Mutating an antibody Fv against transcription elongation factor 1 homolog

The target is the eukaryotic transcription elongation factor 1 homolog: MGKRKSSSKKPTGSKRPPPLDTVFTCLFCNHEKAVSCKIDEKARIGYLSCKICGQKFSADTNPLDQPIDVYSLWIDACEDVANEQER

The starting Fv, numbered sequentially along each chain: VH: QVQLVQSGAEVKKPGSSVKVSCKASGGTINNYIVSWVRQAPGQGLEYLGWINVEYDYTKYNEKFKGRVTITADKSTSTAYMELSSLRSEDTAVYYCARGPYDFDLDEDNRDYWGQGTMVTVSS VL: DVVMTQSPLSLPVTLGQPASISCRSSQSFVGGRRWLFFYWFQQRPGQSPRRLIYKVSTRDSGVPDRFSGSGSGTDFTLKISRVEAEDVGVYYCMQELNGSYTFGQGTKLEIK

Co-folded model of the target and the binder:
């Protein structure tokens, strides 16, 4: 495992790479960058909320999960509900 | 310090409409959710809908099927709920409440409730 | 449609004694999900409702620690460890699902 350099070292003359996304498009209201995902590492719970339409979701997370993984769990849960309603 | 003050009691005939106001003082509604809840005499609480004031986004209880319209005026920090095609079953106290978008992120996560507005529908 | 069923509907309690109110949701999440969008409200006589608990068990600011919430799946409980005169009123559970709120029928707490 390589050591990381201090925060004072940044590429000169280039854009920073974007951070991993923690905001996403909402599946219900279709607004971009409306859904926030975060993980409580101590409790191993992922949280999701839409700042516009109020959709909320929570689920257990694995130790290496990232905010995008919470978003994926939410998509899966929404698909499960939609499939159940068609039955 | 935040206080929601609602408009006064109303007596209405069936088939008409009512519009109840909810004004914030000592604070604002502009960065919050304003919800509307009613309570018929001797009965429990029933959700009508809410507005995300910042984004002008509304969500309604489907039971009311387009009879409810919720709006807000940012400049006066006032929310409104209009209920149309009134029926005697709509006789209730109507409450507004201000709450956060996100309990962990919003500056003030307390709920604040208006005093209630009695709407009586009778022929 | 979600239905929230409270029990009991009427709860007479002696001052200083514990009280317990149950709420059952007709719908729960499964498959590793947690039910965190569950609330308790209090309405004192002649007053507007007040939220006591959010996220199943988190007390709102200013709510005495004699109030506690618990539960999972479809079954949730509000407990008052020692009932005081100011606790008289009606208690409502509420579930939030897809931005929609569903209240229970209410439990009227009275002092014997």

Every structure here is predicted, and every binding outcome is inferred from those structures, not measured.

If heavy-chain N52D/D102W were made in the starting design, our first reference, predicted binding would be severely compromised. In the reference, heavy-chain Asn52 hydrogen-bonds to the backbone of target Lys51 and Ile52, and heavy-chain Asp102 forms a salt bridge with target Lys38. The variant cannot be placed reliably. Losing a hydrogen-bond donor or trading a charge for a bulky ring could each be responsible.

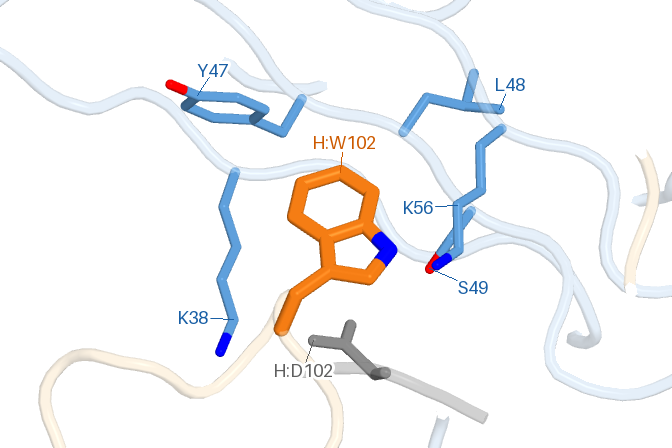
Heavy-chain D102W with target Lys38, Tyr47 and Lys56, showing the old side chain in gray, the new in orange and the target in blue. Here and below, any dashes link polar atoms that lie close in one sampled model; the text follows the consensus of the predictions, so the two can differ.

Heavy-chain Y55W with light-chain R34S/F37Q, against the reference: predicted equivalent. Heavy-chain Trp55 gives up the tyrosine's hydrogen bond to target Lys51 and rests against target His31 and Ile52. Light-chain Ser34 loses the salt bridge to target Asp60, while light-chain Gln37 keeps target Lys56 but leaves Phe57. The bridge from heavy-chain Asp102 to target Lys38 also goes, so these lost contacts appear dispensable here. The reference stays.

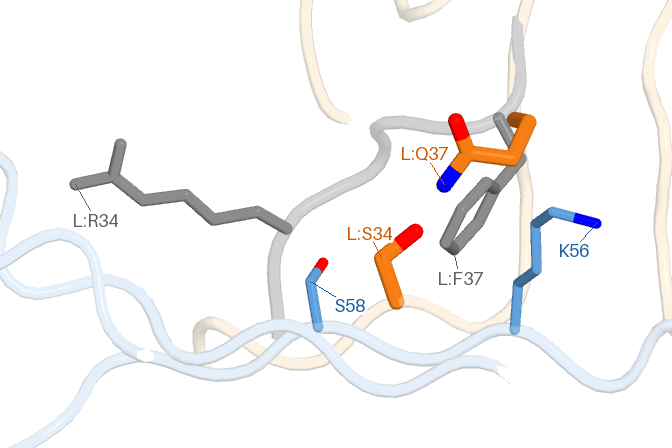
Light-chain R34S/F37Q with target Lys56 and Ser58, the old binder overlaid on the new pose.

With heavy-chain Y55D/K59T and light-chain R33Y, predicted binding goes down. No dependable pose emerges. In the reference, heavy-chain Tyr55 covers target Lys51 and Ile52, heavy-chain Lys59 grazes target Gln55, and light-chain Arg33 lies against target Phe57 and Ala77 while pairing with Asp80. Since tryptophan is tolerated at heavy-chain position 55, losing the ring is a plausible cost, though this step cannot isolate it.

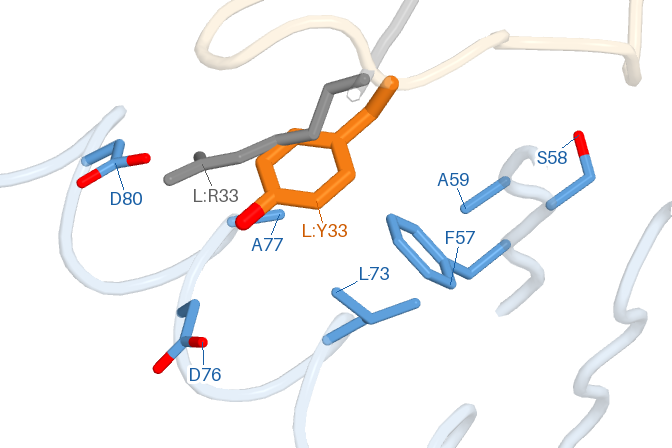
Light-chain R33Y with target Phe57, Ala77 and Asp80.

Light-chain G32Y versus the reference in modelled binding: a tie. The glycine's backbone hydrogen bond with target Asp60 gives way to tyrosine packing against target Phe57 and Ala77. The pose moves, and light-chain Arg33 leaves that same patch for target Asp60. One occupant seems simply to replace another, and the mutation is not kept.

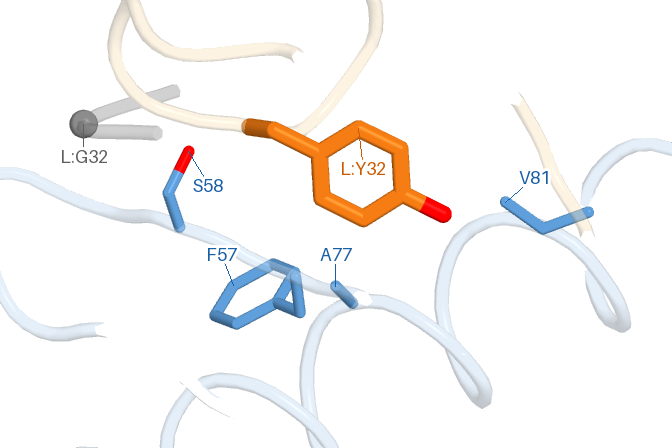
Light-chain G32Y with target Phe57, Ala77 and Val81, the old binder overlaid on the new pose.

If light-chain R34P/F37Y/N98H were made, binding would be expected to stay about the same. Light-chain Pro34 loses the arginine's bonds to target Ser58 and Asp60. In possible compensation, light-chain Tyr37 hydrogen-bonds to the backbone of target Phe57, light-chain His98 bonds to target Gln55, and light-chain Arg33 moves from target Phe57 and Ala77 to Ile45 and Ser58. The reference is unchanged.

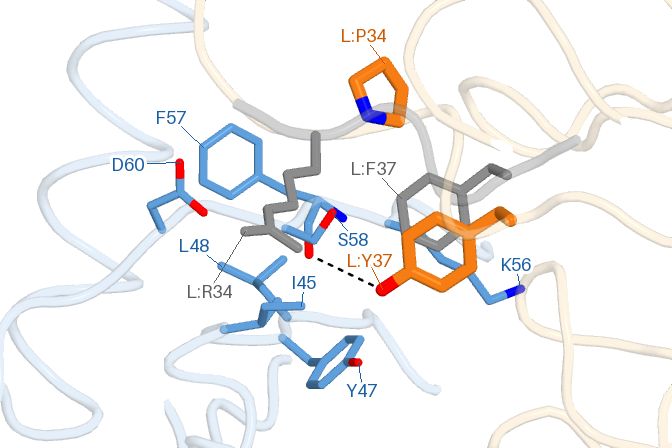
Light-chain R34P/F37Y with target Lys56, Phe57, Ser58 and Asp60.

Light-chain G99A against the reference: predicted stronger. The glycine only brushes target Gly54, whereas alanine packs against it. A target glycine leaves its backbone exposed, and a methyl group probably fills the space above it. The pose adjusts and light-chain Asn98 stops packing against target Gln55. This variant becomes the reference.

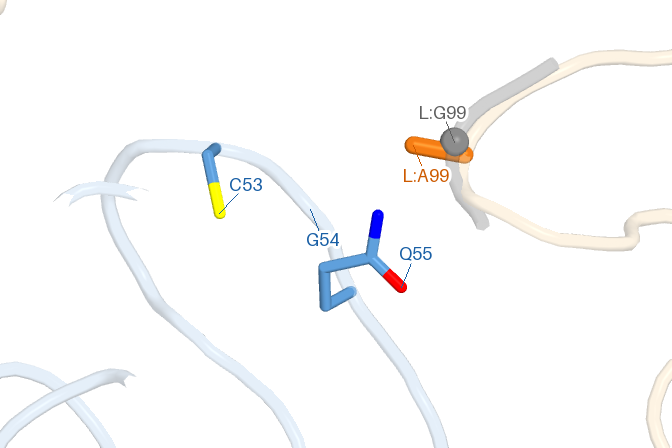
Light-chain G99A with target Cys53, Gly54 and Gln55.

With heavy-chain Y101F and light-chain A99P, computed binding goes down. Heavy-chain Phe101 extends the ring's contact from target Lys51 to Ile52 and Gly54, but light-chain Pro99 loses target Gly54 and only skims its neighbours. In the altered pose, light-chain Arg34 also loses its bridge to target Asp60. Proline may undo the alanine's fit, although the mutations are not separated. Light-chain Ala99 stays.

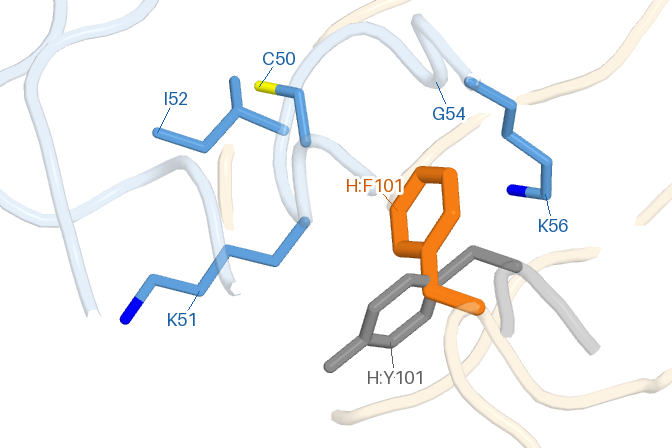
Heavy-chain Y101F with target Lys51, Ile52 and Gly54.

Heavy-chain Y55F with light-chain R33G/L36D versus the reference in predicted binding: a tie. Heavy-chain Phe55 retains target Ile52 but not Lys51. Light-chain Gly33 loses the arginine's packing and its bridge to target Asp80, and light-chain Asp36 leaves target Ile45, Tyr47 and Ser58. The binder resettles with light-chain Trp35 against target Phe28 and Trp74, which may offset the losses. Nothing is carried forward.

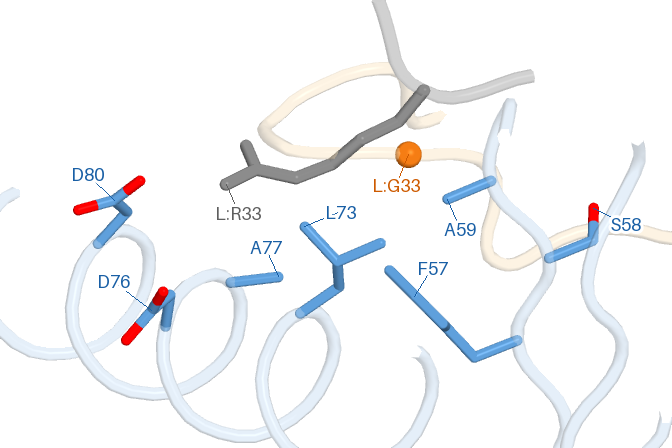
Light-chain R33G with target Phe57, Ala77 and Asp80.

If light-chain R33G/R34E/F37Y were made, modelled binding would be compromised. The salt bridges to target Asp80 and Asp60 both disappear, and light-chain Tyr37 holds target Lys56 but not Phe57 or Ser58. Each arginine has been replaced in a tied variant, so the likelier problem is removing both, or putting a glutamate near this acidic surface.

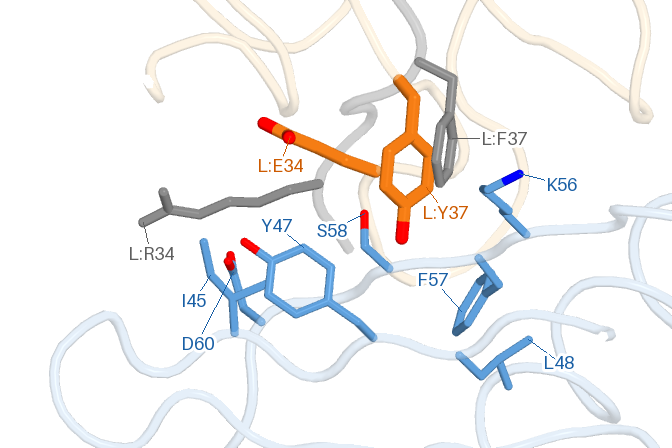
Light-chain R34E/F37Y with target Lys56, Phe57 and Asp60.

Light-chain L36G/N98G against the reference: predicted weaker. Light-chain Gly36 cannot reproduce the leucine's packing with target Ile45, Tyr47 and Ser58, and light-chain Gly98 loses a hydrogen bond to target Gln55. The changed pose also brings light-chain Lys55 near target Lys38, a like charge. Since the leucine's contacts also vanish in an earlier tie, repulsion, the lost bond or floppier loops may contribute.

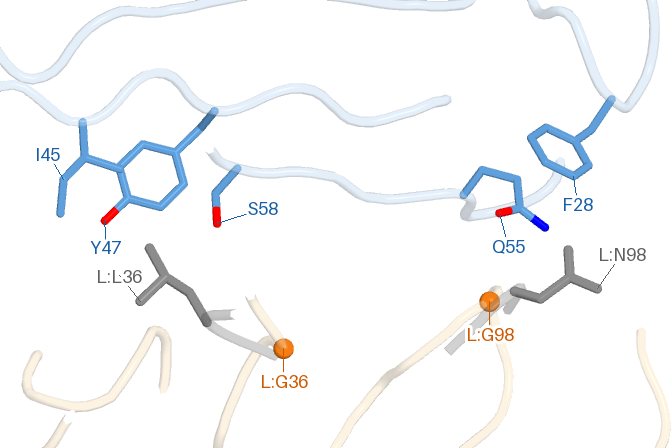
Light-chain L36G/N98G with target Ile45, Tyr47, Gln55 and Ser58.

With light-chain G32I/R34P/F37Y, predicted binding falls. Light-chain Ile32 hardly reaches target Ala77, light-chain Pro34 loses the bonds to target Ser58 and Asp60, and light-chain Tyr37 keeps only target Lys56. Heavy-chain Asp104 also loses its bridge to target Lys38. The same proline and tyrosine appear in an earlier tie, so their companion mutations or the changed reference probably matter.

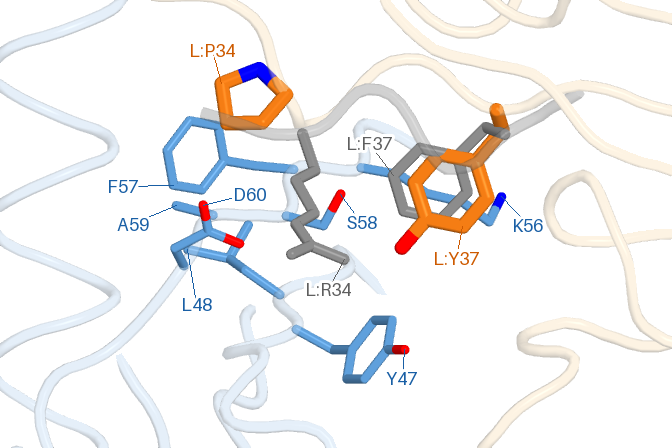
Light-chain R34P/F37Y with target Lys56, Ser58 and Asp60.

Heavy-chain Y101F/D102N with light-chain F37V versus the reference in computed binding: a tie. Heavy-chain Phe101 leaves target Lys51, and light-chain Val37 retains only target Lys56. Meanwhile, the backbone of heavy-chain Asn102 bonds to target Lys56, and heavy-chain Phe103 engages target Ser49 and Ile52. Gains and losses seem to cancel, and the reference stands.

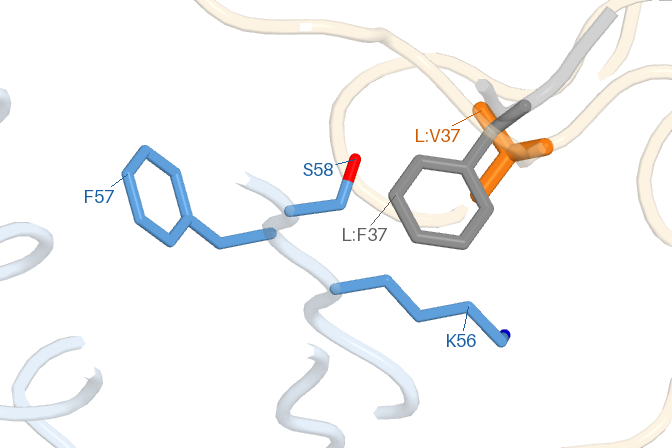
Light-chain F37V with target Lys56, Phe57 and Ser58.

If heavy-chain D102L were made, binding would be expected to suffer badly. The aspartate only grazes target Lys38 and Ser49 in the reference, and the variant has no reliable pose, so contacts do not explain the drop. With asparagine tolerated and tryptophan part of another large loss, this loop position may need a small polar residue.

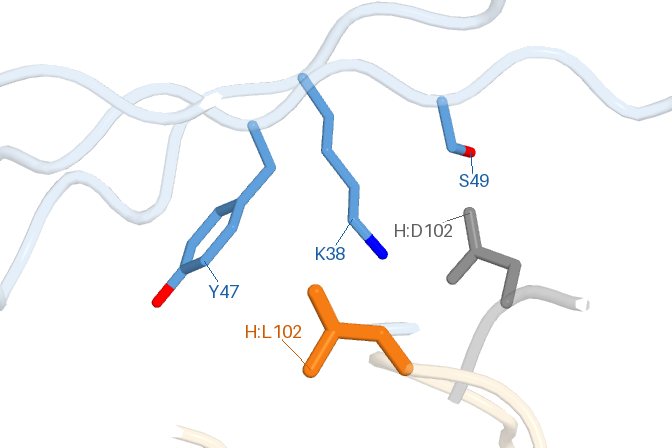
Heavy-chain D102L with target Lys38, Tyr47 and Ser49, the variant overlaid on the earlier pose.

Heavy-chain I33V/N109E with light-chain F38L, against the reference: predicted stronger. None of these positions touches the target steadily, before or after. The pose changes, and heavy-chain Phe103 gains a backbone hydrogen bond to target Ser49 and packing with Lys51 and Ile52. Heavy-chain Trp50 leaves target Gly54, and heavy-chain Tyr101 leaves target Lys51. The benefit looks indirect, perhaps through loop shape, and no single mutation can be credited. All three enter the reference.

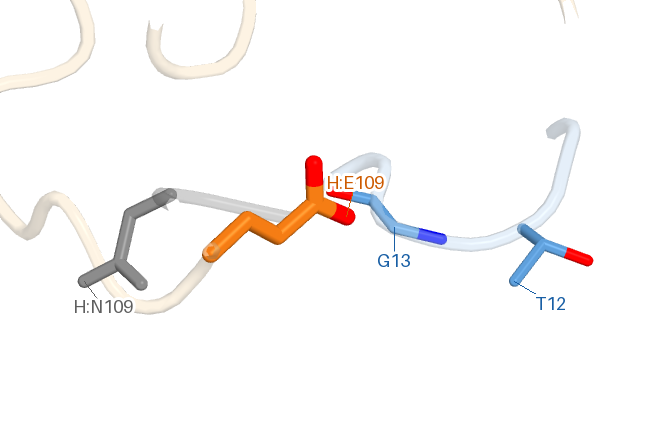
Heavy-chain N109E with target Thr12 and Gly13, the old binder overlaid on the new pose.

With heavy-chain P100D and light-chain R59Q, predicted binding goes up. Neither site holds a lasting target contact in either design. As the binder shifts, however, target Lys15 gains packing from heavy-chain Tyr101 and a salt bridge from heavy-chain Asp104. Removing proline may free the loop, and both mutations make the binder more negative, which could suit this lysine-rich site. Both are kept.

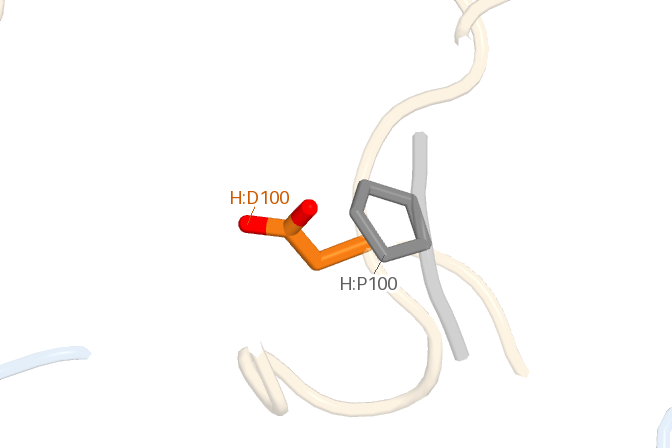
Heavy-chain P100D, with no target residue near enough to draw.

The best design carries heavy-chain I33V/P100D/N109E and light-chain F38L/R59Q/G99A. It has a confidently modelled interface and is predicted to bind far better than the start.

Its sequence is: VH: QVQLVQSGAEVKKPGSSVKVSCKASGGTINNYVVSWVRQAPGQGLEYLGWINVEYDYTKYNEKFKGRVTITADKSTSTAYMELSSLRSEDTAVYYCARGDYDFDLDEDERDYWGQGTMVTVSS VL: DVVMTQSPLSLPVTLGQPASISCRSSQSFVGGRRWLFLYWFQQRPGQSPRRLIYKVSTQDSGVPDRFSGSGSGTDFTLKISRVEAEDVGVYYCMQELNASYTFGQGTKLEIK

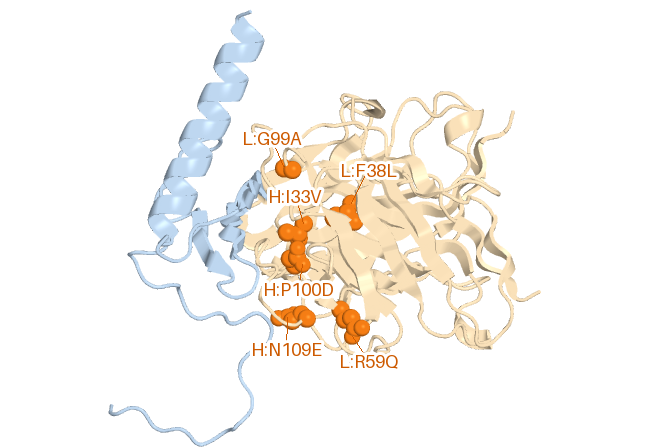
The final complex, with the target pale blue, the binder pale orange and side chains that differ from the start as orange spheres.

The predictions favor aromatic cover over target Lys51 to Gly54, supplied by heavy-chain Trp50, Tyr55, Tyr57 and Phe103, with heavy-chain Asn52 bonding to the target backbone. They favor acids facing the target's lysines: heavy-chain Asp104 for Lys15 and Lys38, heavy-chain Asp106 for Lys38, and light-chain Glu96 for Lys56. Heavy-chain Tyr101 extends the interface to target Gly13 through Lys15.

In the light chain, the models favor a small methyl group at position 99 against target Gly54, the only gain traced to one mutation. Hydrophobic light-chain Trp35, Leu36 and Phe37 cover the target strands around Tyr47 and Phe57, while light-chain Arg33 meets target Phe57 and Ala77 and light-chain Arg34 pairs with target Asp60. This loop tolerates some substitution, and mutations outside the contact surface can help.

The predictions argue against a large hydrophobic residue at heavy-chain position 102. Less certainly, since these mutations come in combination, they disfavor aspartate at heavy-chain positions 52 and 55, losing light-chain Arg33 and Arg34 together, glycines at both light-chain positions 36 and 98, and proline at light-chain position 99.